Substitutions in a minibinder against an MBL fold metallo-hydrolase

The target is an MBL fold metallo-hydrolase from Halobacteria, or possibly one domain of it: MPMKGDGTTEPRKIDDADDGVGWIAYPDEGMQRASHALATDAGTLLVDPVDADGVEELYADRGEVGGIAILLDRHVRDAEVFADRHDVPVYAPSWMNVDKKLDGSADPIEEFLADTDYDCIDLDVSVWDEAILTDGETLVVPEALGTVGYFCAGDEPIGVHPMLRLFPPRSLREYDTRRVRVGHGAGVAAETTMLIRDAVDNARRRLPKAYLGALRDLL

The starting minibinder has 67 residues: MPRRLTERQKRKLREYLGERYGLPPDDPDIIFMAGFFEALLAFGADLEAVFDMLQFEDEESFDEELE

Co-folded model of the target and the binder:
């Protein structure tokens, strides 16, 4: 099973709710790269999008696309493809330098979000630049949390990224939202606060189990 | 394609991880993490996927170290 898919695929809709819809463009890939179409007062915001034939149909009924967001310096993905398709800007946090990976440039996401209930928050982890989004009901965590097997120790429904288990981002404990959307795998929409706190509070202690499980699952 | 790192490459991996975490390369946590990535490569994990997990900026630079 390839870690990143390409070519022919049957994209899978995930996290279908009143705040938006997500998709996994290549459901057979190991990374389970997830993207999201979020409803906002400034139009639909496509977050960290991965393209494939059939993806647009999954969010087409969610309103006019107002912008494309990059929330992790490693998640440029297909942002410019979607920006061209919808004739809208690419946005990224003003403090995140993604322009070297773009043909064009990104506008500050703070400008898009100013007319919405979403806040963009610097997660402030040492290993990469990551922004989270929240409106108090939805939390979007592109990389620090994930539900794909290699993020999870044992039967954890959501886990901390393997690279962050030594120094997990404790700020994530403080969000009390109905749901969390992630960049790898489907999100969680029940007991979200408890599951995130469990994952963060035990990230280091469960590291050996998570790493041994990841070796078994990725191979 | 299974890949076995040379001792020089293993040392470079630990130095890279140590720098990212602000820890010495011989810190037990760094050694354990480096061992995880070494195992992935030895079992034939996709090099692109391993680079993505490591947040390695330049795949070409890492490939040069492997050669």
């Amino acid at each position: 099973m390839p870690m990143k898919g390409d070519g022919t695929t049957e994209p899978r809709k995930i996290d279908d709710a009143d705040d938006g819809v997500g998709w996994i463009a290549y459901p057979d890939e190991g990374m389970q790269r997830a993207s999201h179409a979020l409803a906002t007062d400034a139009g639909t915001l496509l977050v960290d999008p991965v393209d494939a034939d059939g993806v647009e149909e999954l969010y087409a009924d969610r309103g006019e696309v107002g912008g494309i967001a990059i929330l992790l310096d490693r998640h440029v993905r297909d942002a410019e493809v979607f920006a061209d398709r919808h004739d809208v800007p690419v946005y990224a946090p003003s403090w995140m330098n993604v322009d070297k990976k773009l043909d064009g440039s990104a506008d500050p996401i703070e400008e898009f979000l100013a007319d919405t209930d979403y806040d963009c928050i610097d997660l402030d982890v040492s290993v990469w630049d990551e922004a989270i989004l929240t409106d108090g009901e939805t939390l979007v965590v592109p990389e620090a949390l994930g539900t794909v097997g290699y993020f999870c120790a044992g039967d954890e429904p959501i886990g901390v990224h393997p690279m962050l288990r030594l120094f997990p981002p404790r700020s994530l404990r403080e969000y009390d939202t109905r749901r969390v959307r992630v960049g790898h795998g489907a999100g969680v929409a029940a007991e979200t606060t408890m599951l995130i706190r469990d994952a963060v509070d035990n990230a280091r202690r469960r590291l050996p189990k998570a790493y041994l499980g990841a070796l078994r699952d990725l191979l | 394609m299974p890949r076995r790192l040379t001792e020089r490459q293993k040392r470079k991996l630990r130095e890279y991880l140590g720098e990212r975490y602000g820890l010495p390369p011989d810190d037990p946590d760094i050694i354990f993490m480096a061992g995880f990535f070494e195992a992935l490569l030895a079992f034939g994990a996709d090099l692109e996927a391993v680079f993505d997990m490591l947040q390695f900026e330049d795949e070409e630079s890492f490939d040069e170290e492997l050669e």

Every structure and binding outcome here is predicted rather than measured.

Does Leu23→Trp + Leu40→Phe + Phe56→Glu leave the target bound more firmly than the starting design, our first parent sequence, does? No, the prediction is less firmly. The binder gains aromatic bulk in a loop and in helix 2, and swaps a loop ring for a charge. Neither version docks reliably, so contacts cannot tell us which substitution hurts.

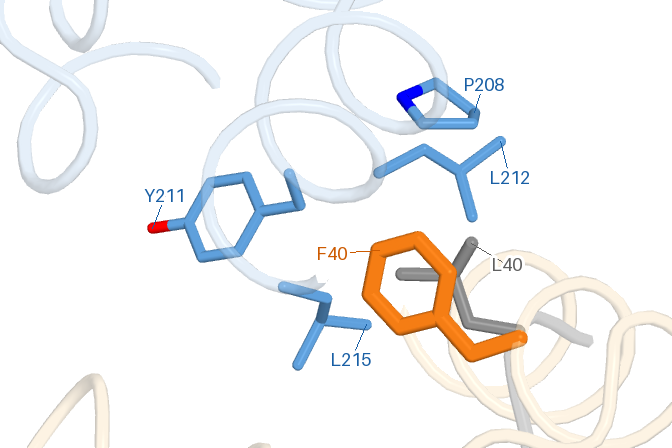
Leu40→Phe near target Pro208, Tyr211, Leu212 and Leu215, with the old binder laid onto the new pose; the old side chain is gray, the new one orange and target residues blue. Throughout, dashed lines are the polar contacts of just the one model drawn; the description keeps to bonds found in a majority of the models.

Is this a worse binder after Asp29→Glu? No, it is expected to bind about the same. This helix 2 side chain grows by a carbon and keeps its charge. The docking remains uncertain, and with no gain the parent sequence stays.

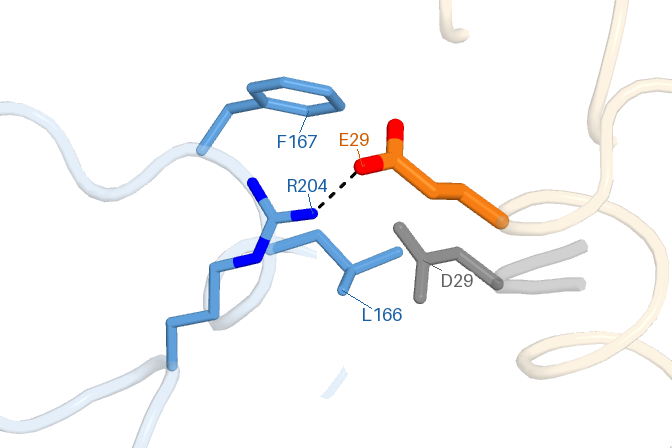
Asp29→Glu with target Leu166, Phe167 and Arg204.

Would the binder bind better or worse after Tyr21→Glu? Worse, according to the model. Helix 1 may miss the aromatic ring or tolerate the acid poorly, but there are no dependable contacts to decide between these explanations.

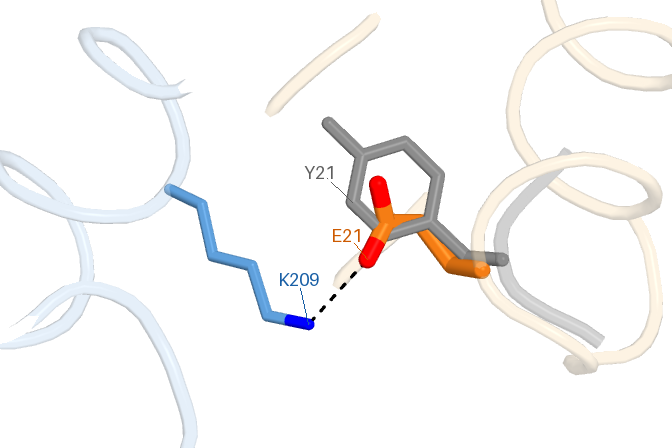
Tyr21→Glu with target Lys209, the old binder overlaid on the new pose.

True or false: the Met53→Gly variant binds less tightly than the parent sequence. True, its predicted binding is weaker. Glycine removes a nonpolar side chain and tends to loosen helices. Either could matter in helix 3, though without a settled pose this is inference.

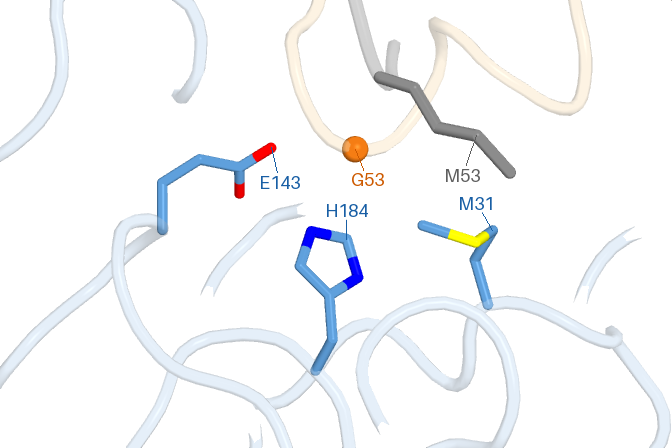
Met53→Gly with target Met31, Glu143 and His184, the old binder overlaid on the new pose.

Does Phe56→Gln weaken or strengthen the binder's grip? It weakens the modelled grip. Both polar replacements tried at this loop position have now appeared in poorer designs, and this time the substitution acts alone. No target contact can be assigned with confidence.

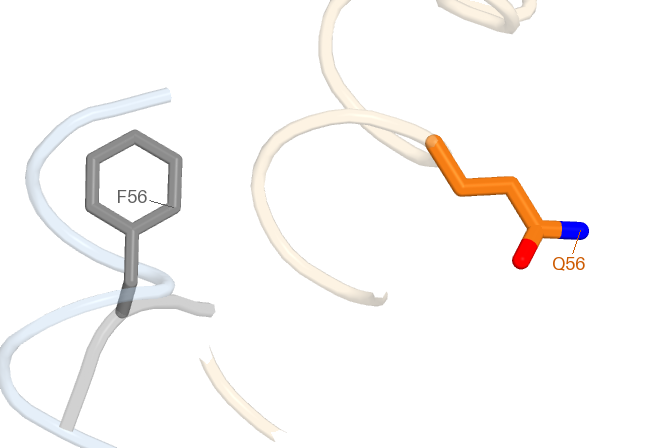
Phe56→Gln, the old binder overlaid on the new pose, with no target residue close enough to draw.

Does Leu23→Ile hold the target more firmly than the parent sequence does? No, about as firmly, by prediction. The binder's loop seems to accept a nonpolar side chain of equal size and different branching, though its place on the target is unresolved. Leucine stays.

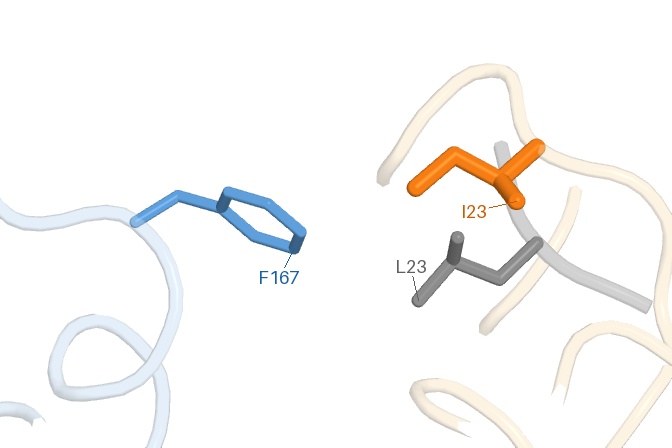
Leu23→Ile with target Phe167.

Is the binder worse after Arg20→Ile + Ala45→Tyr + Met53→Asn? Yes, it is computed to bind worse. Helix 1 loses a positive charge, a loop gains a large ring, and position 53 turns polar. Losing methionine's nonpolar bulk would fit the glycine result, but this step neither isolates that substitution nor yields trustworthy contacts.

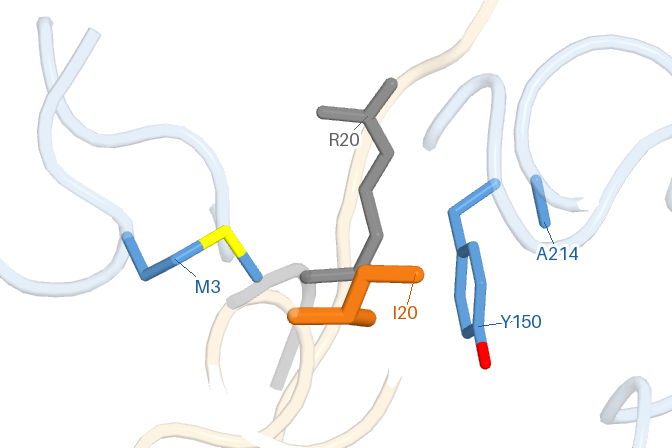
Arg20→Ile with target Met3, Tyr150 and Ala214, the old binder overlaid on the new pose.

Would binding be better or worse after Met53→Val? Neither, it is predicted to be similar, and methionine is retained. The pose is still unsettled, but compare the variants: valine is tolerated, glycine is not, and asparagine belongs to a losing combination. Binder position 53 probably prefers some nonpolar bulk.

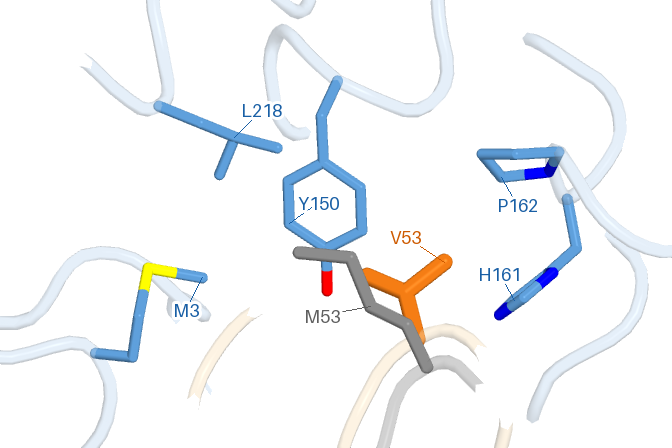
Met53→Val with target Met3, Tyr150, His161, Pro162 and Leu218.

True or false: Phe36→Val + Leu54→Ala + Gln55→Arg binds less tightly than the parent sequence. True, in the prediction. Nonpolar side chains shrink in helices 2 and 3, and a loop gains a positive charge. Lost packing is plausible, but no reliable complex confirms it or singles out a substitution.

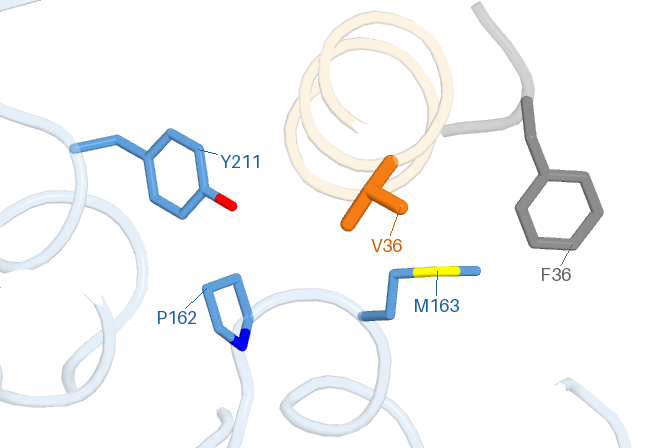
Phe36→Val with target Pro162, Met163 and Tyr211, the old binder overlaid on the new pose.

Is the target bound more firmly after Glu57→Asp? No, the computed hold is about the same. Shortening this loop residue preserves its negative charge, which may be why little changes. The docking is still in doubt, and the starting design remains the parent sequence.

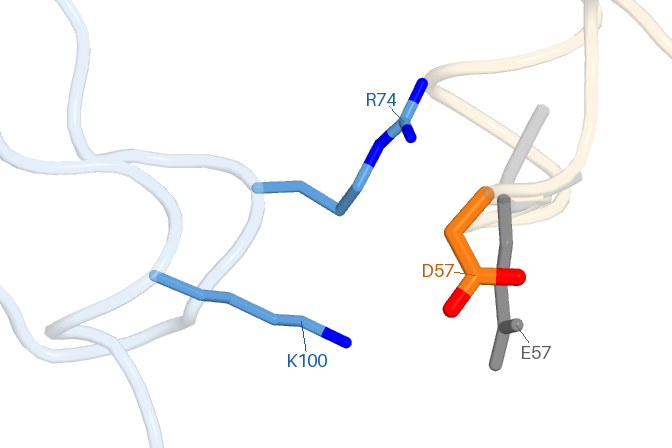
Glu57→Asp with target Arg74 and Lys100.

Does Phe56→Met make a worse binder? No, predicted binding is roughly equal, so phenylalanine stays. Contacts again offer no explanation. Still, methionine is tolerated where glutamine is not, which suggests that nonpolar character matters more at binder position 56 than the ring itself.

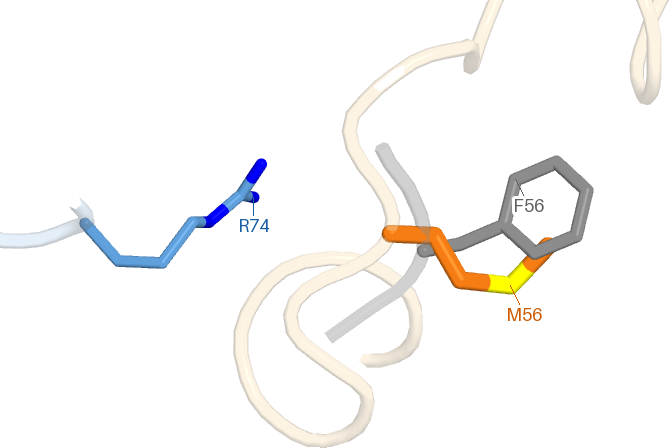
Phe56→Met with target Arg74.

Would the binder do better or worse after Phe43→Asn? Better, the model predicts, and this variant becomes the parent sequence. With phenylalanine the binder has no dependable placement; now it has one, with Asn43 on helix 2 resting against target Leu219. A small polar residue is hardly an obvious partner for leucine, so the benefit may come from removing a ring that obstructs docking.

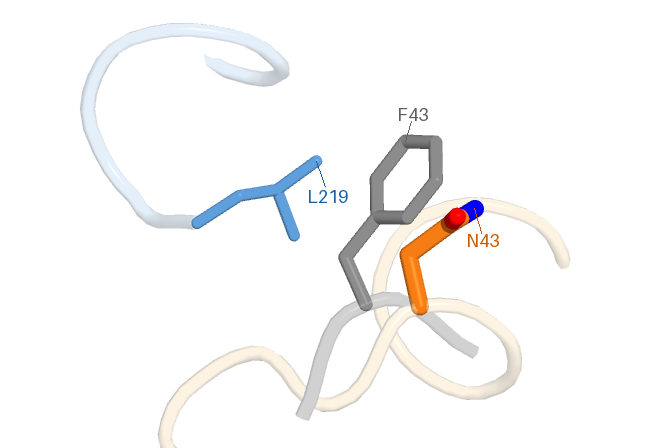
Phe43→Asn with target Leu219.

True or false: the Ala49→Val variant binds less tightly than this new parent sequence. False; it is predicted to bind far more tightly, and it is carried forward. Alanine on helix 3 touches only target Met3, whereas valine also reaches target Met31, Tyr150 and Leu218. Its added methyl groups appear to fill a largely nonpolar hollow.

The interface adjusts elsewhere too. Binder Leu40 now meets target Leu219, binder Asp46 forms a hydrogen bond to the backbone of target Met3, and binder Met53 trades its contact with target His161 for one with Met163.

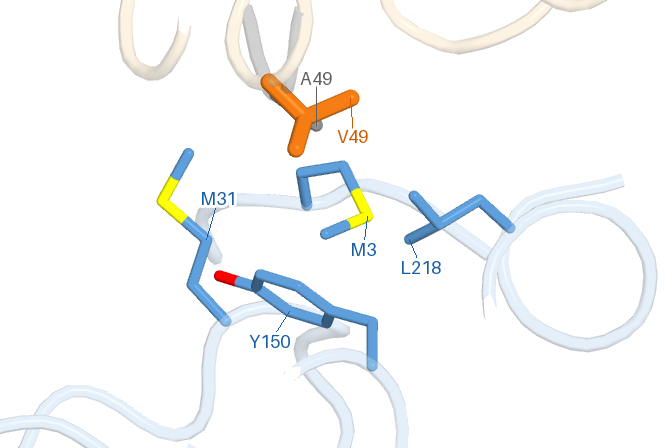
Ala49→Val with target Met3, Met31, Tyr150 and Leu218.

Does Pro24→Ala + Met33→Ile + Glu65→Ala weaken or strengthen the grip? It strengthens the predicted grip, and all three substitutions enter the parent sequence. On helix 2, Met33 lies against target Met163 and Tyr211; isoleucine keeps Tyr211 and meets Leu166 in place of Met163, a suitable setting for a branched nonpolar side chain. Binder positions 24, in a loop, and 65, in helix 4, make no lasting target contact before or after.

Meanwhile, binder Glu48 goes from simply touching target Lys4 to forming a salt bridge with it, and binder Gln55 loses a hydrogen bond to target Arg74. Isoleucine is the tempting explanation, but the substitutions arrive together and none can claim the gain alone.

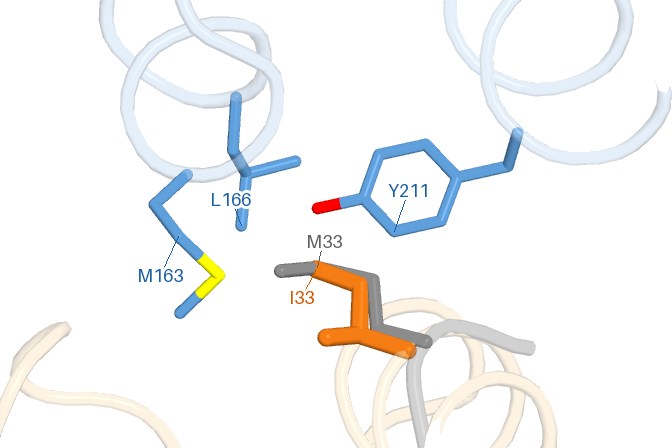
Met33→Ile with target Met163, Leu166 and Tyr211.

Does Tyr21→Phe + Asp46→Val + Gln55→Met leave the target bound more firmly? No, less firmly in the model, so the parent sequence stands. Each original binder residue makes a hydrogen bond to the target's backbone: Tyr21 at Met163, Asp46 at Met3 and Gln55 at Val127. With the nonpolar replacements, these bonds disappear.

Most packing survives. Phe21 loses target Val127 but keeps Met163, Leu166 and Phe167; Val46 still touches target Met3; and Met55 stays against target Arg74, Val127 and Trp128. Elsewhere, binder Glu48 loses its salt bridge to target Lys4, and binder Met53 parts from target Met163. The missing polar links probably contribute to the decline, though their separate costs are unknown.

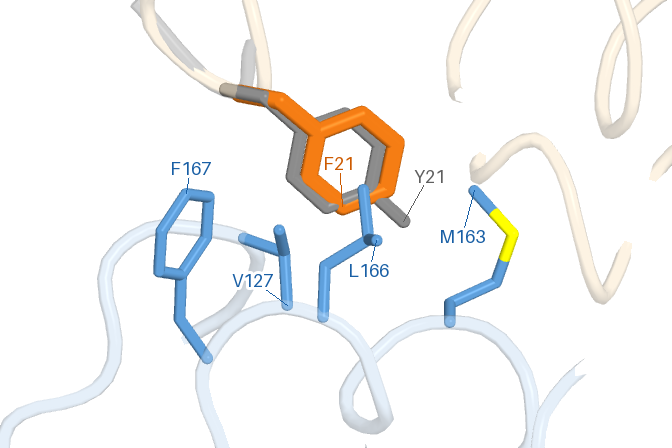
Tyr21→Phe with target Val127, Met163, Leu166 and Phe167.

The best design carries Pro24→Ala + Met33→Ile + Phe43→Asn + Ala49→Val + Glu65→Ala, has a confidently modelled interface, and is predicted to bind far better than the start: MPRRLTERQKRKLREYLGERYGLAPDDPDIIFIAGFFEALLANGADLEVVFDMLQFEDEESFDEALE

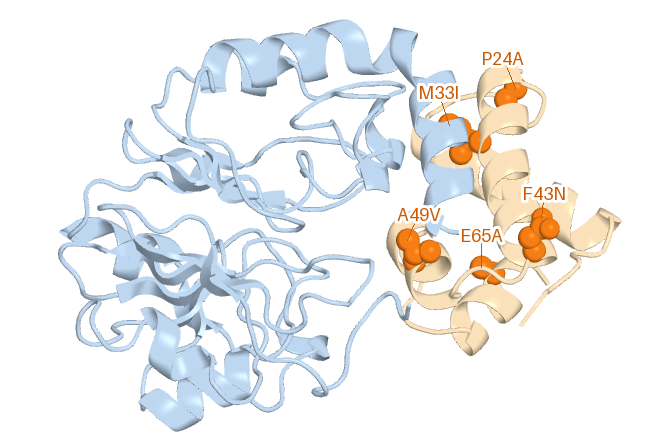
The whole final complex, with the target pale blue, the binder pale orange and side chains that differ from the start as orange spheres.

What, then, does this target want from a binder? The predictions favor a broad nonpolar face. On binder helix 3, that means a compact branched residue, Val49, against target Met3, Met31, Tyr150 and Leu218, and nonpolar bulk at position 53, which ends up against target His161, Pro162 and Met163. On helix 2, Phe32, Ile33, Phe36, Ala39 and Leu40 cover the target surface running from Leu207 to Leu219, with asparagine preferred over phenylalanine at position 43. Binder Tyr21, Leu23, Ile33 and Phe37 share the patch formed by target Met163, Leu166 and Phe167.

Around this face, the predictions favor side chains able to hydrogen bond at binder positions 21, 46 and 55. The final model also pairs binder Asp29, Glu48, Asp52 and Glu57 with target Arg204, Lys4, Arg74 and Lys101, respectively, although Asp52 sits near the like charge of target Glu143. The predictions argue against glutamate at binder position 21, glycine at 53 and glutamine at 56, and against making positions 21, 46 and 55 all nonpolar at once.